Side-chain changes in a nanobody designed against Nematocida mRNA-capping enzyme subunit beta

The site on Nematocida mRNA-capping enzyme subunit beta mixes acidic and basic side chains with small hydrophobic patches, spread over strands, loops and a short helical stretch. A binder must cover the nonpolar surface while finding partners for the charges it shields from water. All structures and binding effects described here come from computational prediction, not laboratory testing.

Target sequence: MELEKTSEKNPHLIQILRKGLPDKLSSNMEIEIRFGTLMDKATQKRLSIKMLHPCIMERSDTLWFEASVTENDFTQMKKYFSTMFKDSEEKLIIDTLLKGIRRSEVREINGESVRVDPVIIKKKKLFFLDIFCPFSKYDMRISVCEEIVQKDTFGMQQVQGNIREKKRTTYTHPLFVVDVTEVNSGKESADIKYFTPSYEIEIEANNKTYEKDVFINIVNNSIDAIRQALKHR

Starting nanobody sequence: DVQLQASGGGSVQAGGSLRLSCVASQNLNNRWTLGWYRQVPGSQRERVALIKRGSAVYAGSVEGRFTISRDNAKNSIYLQMNNLKPEDSAVYYCRAQSFRSYWGQGTQVTVSS

Numbering runs sequentially along each chain, without an antibody scheme. Each variant is built on and compared with the current lead, initially the starting nanobody.

The first mutation, p.Arg95Gly, removes a CDR3 side chain that rests against target Val116. Introducing it leaves predicted affinity about the same, and it is not kept. Gly95 has no stable contact, but binder Arg47 gains a hydrogen bond to the backbone of target Thr153, so adjustments elsewhere may offset the loss.

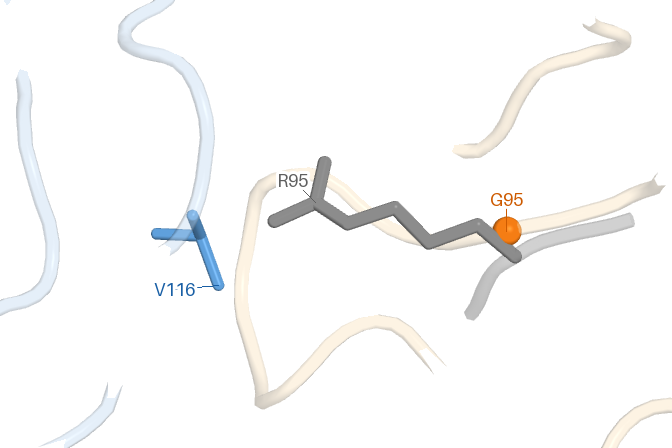
The p.Arg95Gly site beside target Val116, with the old side chain gray, the new one orange and target residues blue. Each close-up shows one of several predicted models, with close polar atoms joined by dashes; the text goes by what most predictions agree on, which may be fewer bonds.

In CDR2, p.Ser55Arg replaces a serine that lies against target Ile148 and hydrogen-bonds to the Val149 backbone. Versus the current lead, this variant is predicted to bind far more weakly and is discarded. No reliable bound arrangement emerges; arginine is probably too long for a position so close to the target strand.

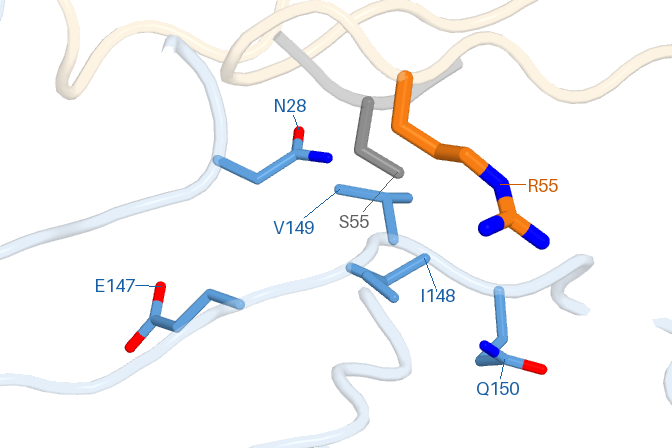
The p.Ser55Arg site with target Asn28, Glu147, Ile148, Val149 and Gln150.

The mutation p.Arg31Lys alters a CDR1 arginine that forms salt bridges with target Asp179 and Glu204, touches Val177 and sits near the like-charged Arg168. The swap severely impairs modelled binding and is dropped. The complex cannot be placed with confidence. Lysine keeps the charge, which suggests that the reach and broad hydrogen-bonding edge of the guanidinium group matter.

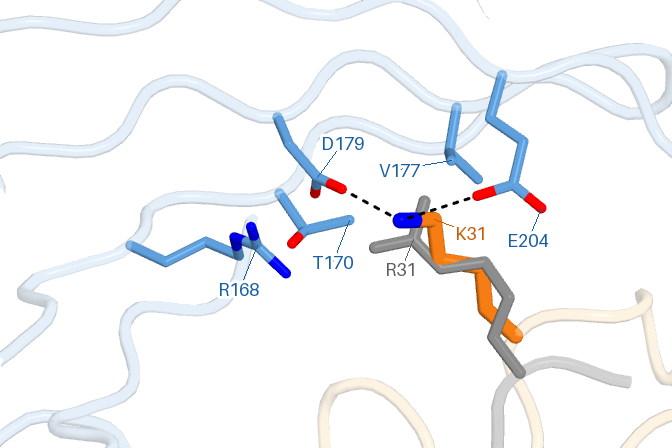
The p.Arg31Lys site with target Arg168, Val177, Asp179 and Glu204.

Binder Val57, changed by p.Val57Tyr, packs from CDR2 against target Val149 and Lys151. The computed effect on binding is strongly unfavorable, so valine stays. No dependable binding geometry is found, plausibly because the aromatic ring does not fit.

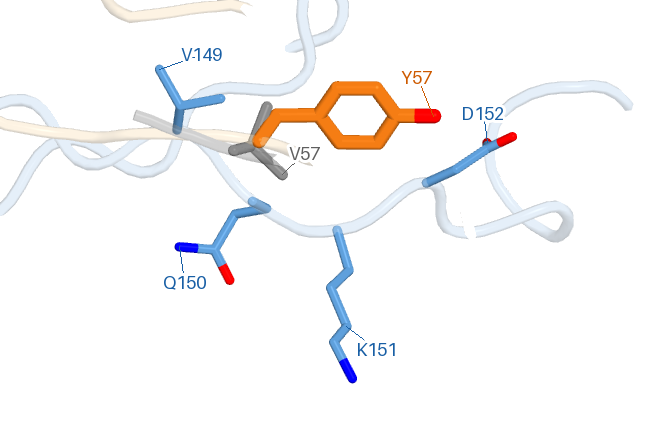
The p.Val57Tyr site with target Val149, Gln150, Lys151 and Asp152.

Next door, p.Tyr58Gln replaces a CDR2 tyrosine that only grazes target Lys151. Introducing it raises predicted affinity, and the variant becomes the current lead. Gln58 is just as peripheral, while binder Arg31 now packs against target Glu204, and binder Arg95 and Ser98 gain backbone-mediated hydrogen bonds to target Arg115 and Lys91, respectively. Local contacts do not explain the gain, which may be indirect.

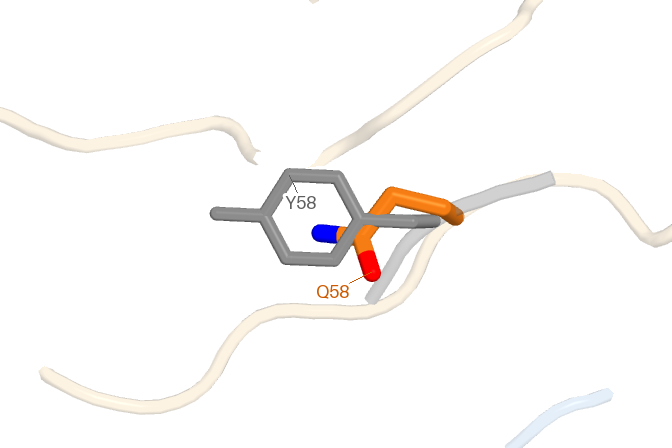
The p.Tyr58Gln site, with no target residue near enough to be drawn.

The pair p.Thr33Ile + p.Leu50Pro changes a CDR1 threonine at the fringe of target Val119 and a CDR2 leucine lying on target Val149. This variant is expected to be a much weaker binder than the current lead and is set aside. It yields no trustworthy complex. Proline could distort the binder's strand, but the two mutations cannot be judged separately.

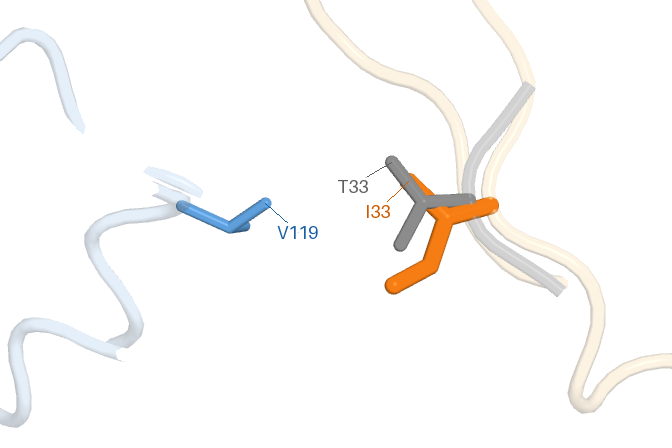
The p.Thr33Ile site beside target Val119, with the variant superimposed on the earlier design's pose.

With p.Ser55Val, the binder exchanges a serine that now touches target Ile148 and Val149 and makes backbone-mediated hydrogen bonds with Asn28 and Val149. The change sharply impairs predicted binding and is not retained. The model settles on no convincing placement. Since even valine is poorly tolerated, the position seems to need serine's small size, its hydroxyl, or both.

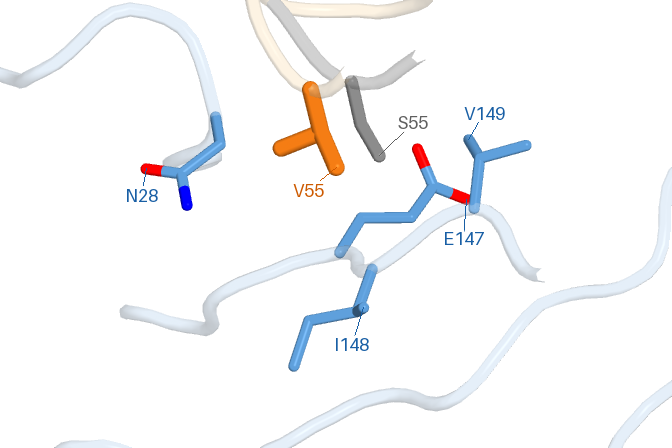
The p.Ser55Val site with target Asn28, Glu147, Ile148 and Val149.

In CDR3, p.Phe99Asn replaces a phenylalanine that packs against target Glu89 and hydrogen-bonds to it through the backbone. The computed effect is favorable, and this variant becomes the current lead. Asn99 keeps those contacts, adds packing against target Lys91 and hydrogen-bonds to the Glu90 backbone. Binder Arg95 gains a salt bridge to target Glu108, and binder Gln97 and Ser101 gain hydrogen bonds to it, although binder Lys52 loses its salt bridge with target Glu147. A small amide probably suits this charged strand better than a ring and lets the loop settle.

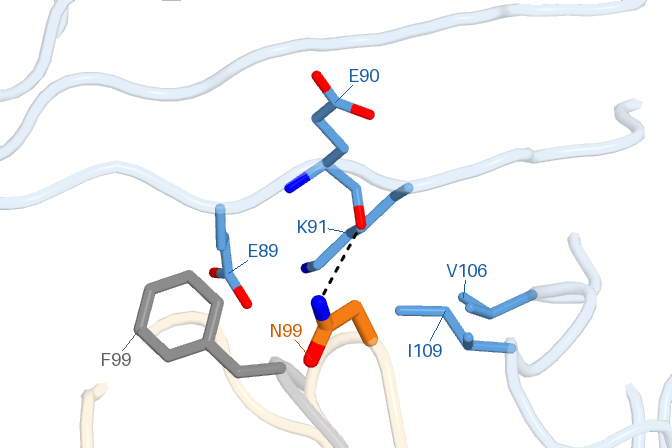
The p.Phe99Asn site with target Glu89, Glu90 and Lys91, the old binder superimposed on the new pose.

The mutation p.Leu50Phe enlarges the CDR2 side chain that covers target Val149. Introducing it greatly lowers predicted affinity, so leucine remains. Phe50 reaches both target Val119 and Val149, but binder Arg31 ends up near the like-charged target Lys91, and binder Asn30 leaves target Lys208. The ring may gain local contact by shifting the rest of the interface.

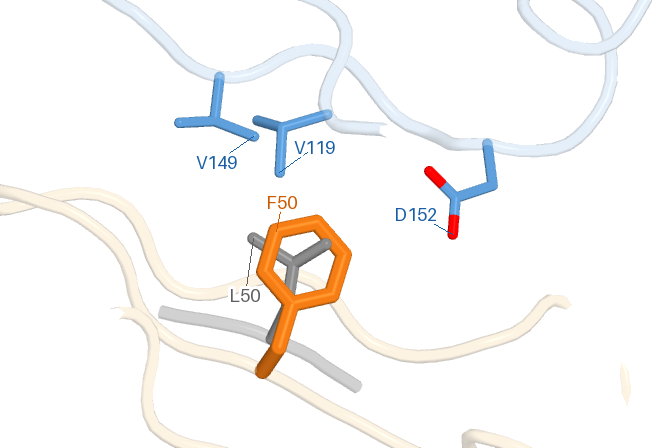
The p.Leu50Phe site with target Val119, Val149 and Asp152.

Binder Ala56, replaced in p.Ala56Pro, only brushes target Val149 from CDR2. The variant is predicted to bind about as well as the current lead, which stands. Pro56 has no lasting target contact. Binder Gly54 loses its backbone hydrogen bond to target Ser27, while binder Leu50 and Lys52 gain packing against target Val119 and Ile121, respectively, an apparently even trade.

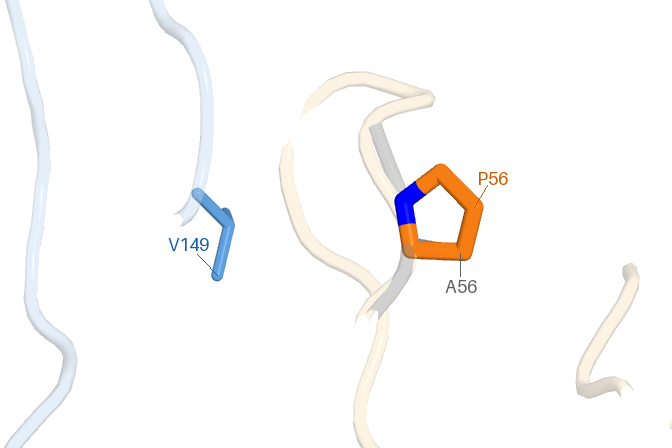
The p.Ala56Pro site beside target Val149.

The CDR3 pair p.Ser98Tyr + p.Asn99Tyr changes a serine loosely adjoining target Glu89, Lys91 and Val106, and the asparagine bonded to the target Glu90 backbone. Together they impair modelled binding and are not adopted. Tyr98 makes only glancing contacts. Tyr99 lies on target Glu89 and gains a backbone hydrogen bond to Asn110, but the Glu90 bond disappears, as does the polar network around target Glu108. Losing asparagine is a plausible cause, though it is not isolated.

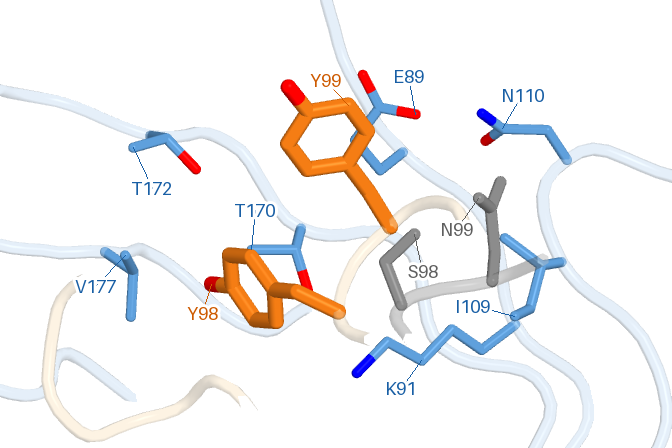
The p.Ser98Tyr + p.Asn99Tyr sites with target Glu89, Lys91, Ile109 and Asn110.

In p.Ser55Leu + p.Asn99Ser, both original binder residues hydrogen-bond to target backbone, at Val149 and Glu90 respectively. The predicted effect is strongly unfavorable, and the pair is dropped. No credible complex is obtained. Leucine at 55 could suffice to explain this, given the arginine and valine results, so little is learned about Ser99.

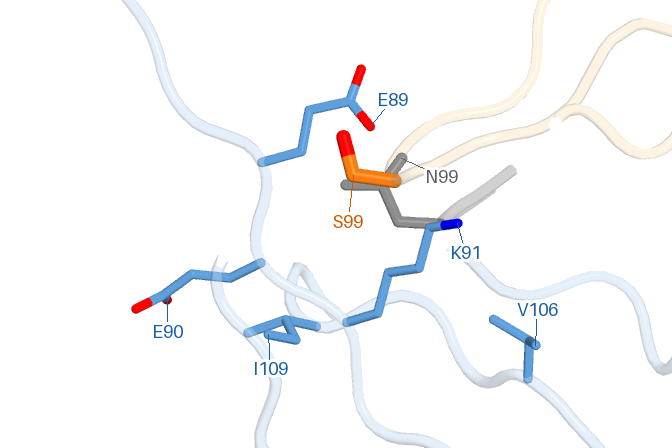
The p.Asn99Ser site with target Glu89, Glu90 and Lys91.

The combination p.Val57Ser + p.Asn99Met alters the valine against target Val149 and Lys151 and the asparagine along target Glu89 to Lys91. Introducing it lowers predicted affinity substantially, and the current lead is unchanged. Both new side chains make only marginal contact. Binder Arg47 loses its hold on target Asp117, and binder Arg95 its salt bridge to target Glu108. Reduced nonpolar packing at 57 and lost hydrogen bonding at 99 may both contribute.

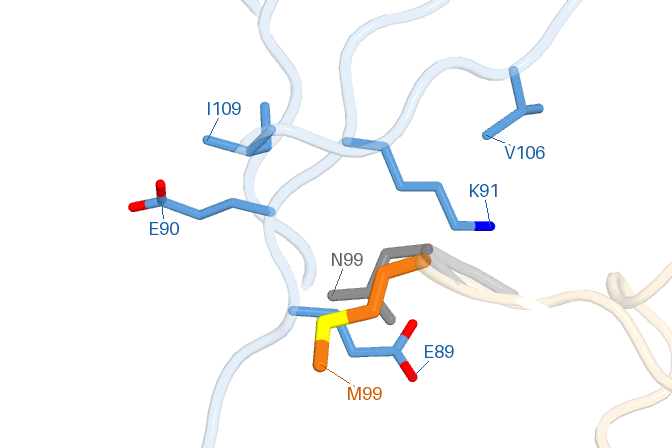
The p.Asn99Met site with target Glu90, Lys91 and neighboring residues.

The pair p.Val57Ala + p.Ser98Tyr changes that same valine, on target Val149 and Lys151, and the serine loosely facing target Glu89, Lys91 and Val106. This variant is predicted to be the stronger binder and becomes the current lead. Ala57 packs against target Val149 and Phe154, and Tyr98 against target Glu89 and Lys91. Binder Arg47 and Leu50 also reach Phe154, and Arg47 bonds to the target Thr153 backbone, although backbone hydrogen bonds from binder Gly54 and Asn99 to target Ser27 and Glu89 are lost. Alanine may let the target helix approach while tyrosine covers the charged strand, but neither can be credited alone.

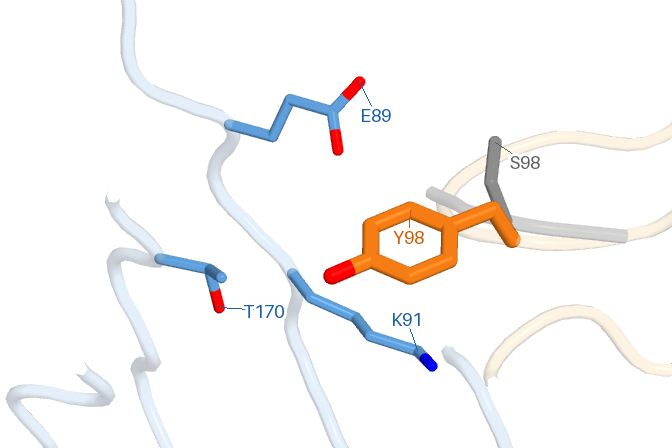
The p.Ser98Tyr site with target Glu89, Lys91 and Thr170.

In CDR3, p.Arg100Lys replaces an arginine that by now scarcely meets target Glu108. The swap does not appreciably alter computed binding and is not carried forward. Lys100 packs against Glu108, but this peripheral position appears to accept either cation.

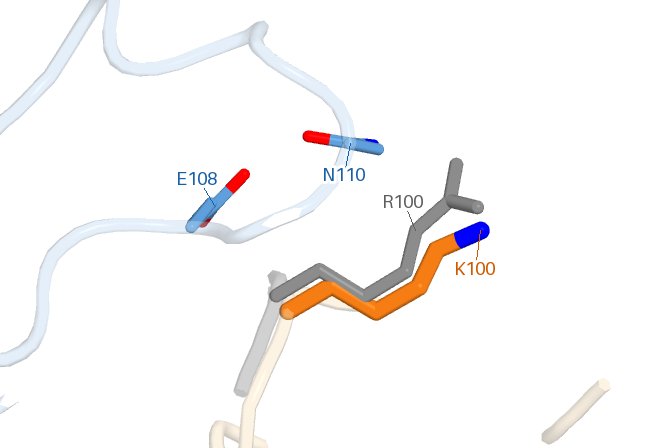
The p.Arg100Lys site with target Glu108 and Asn110.

The best design overall carries p.Val57Ala + p.Tyr58Gln + p.Ser98Tyr + p.Phe99Asn. It is predicted to bind far better than the starting nanobody, with a confidently modelled interface.

Final nanobody sequence: DVQLQASGGGSVQAGGSLRLSCVASQNLNNRWTLGWYRQVPGSQRERVALIKRGSAAQAGSVEGRFTISRDNAKNSIYLQMNNLKPEDSAVYYCRAQYNRSYWGQGTQVTVSS

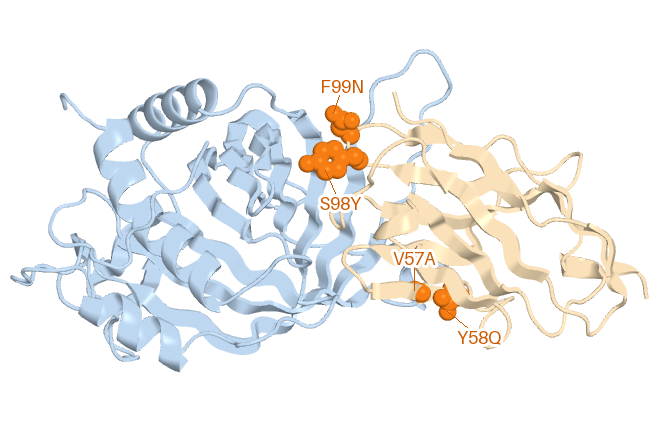
The final complex, with the target pale blue, the binder pale orange and side chains that differ from the start as orange spheres.

The predictions favor a binder that answers the target's acidic residues with well-placed arginines: Arg31 for target Asp179 and Glu204, and Arg53, never varied, for target Glu30, Glu147 and Glu204. They favor compact residues along target Ile148 and Val149, with binder Ser55 bonding to the backbone and Leu50 and Ala57 covering target Val149 and Phe154. Binder framework residues contribute too, Tyr37 and Arg47 at target Asp117 and Glu63 at target Lys151. In CDR3, the preferred arrangement has Asn99 bonding to the target Glu90 backbone, Tyr98 lying over target Glu89 and Lys91, and Arg95, Gln97 and Ser101 around target Glu108. Binder position 58 does better with glutamine than tyrosine, while 56 and 100 tolerate the changes tried. The predictions disfavor lysine at binder position 31, larger replacements for Ser55, aromatic rings at 50 or 57, and combinations that give up Asn99.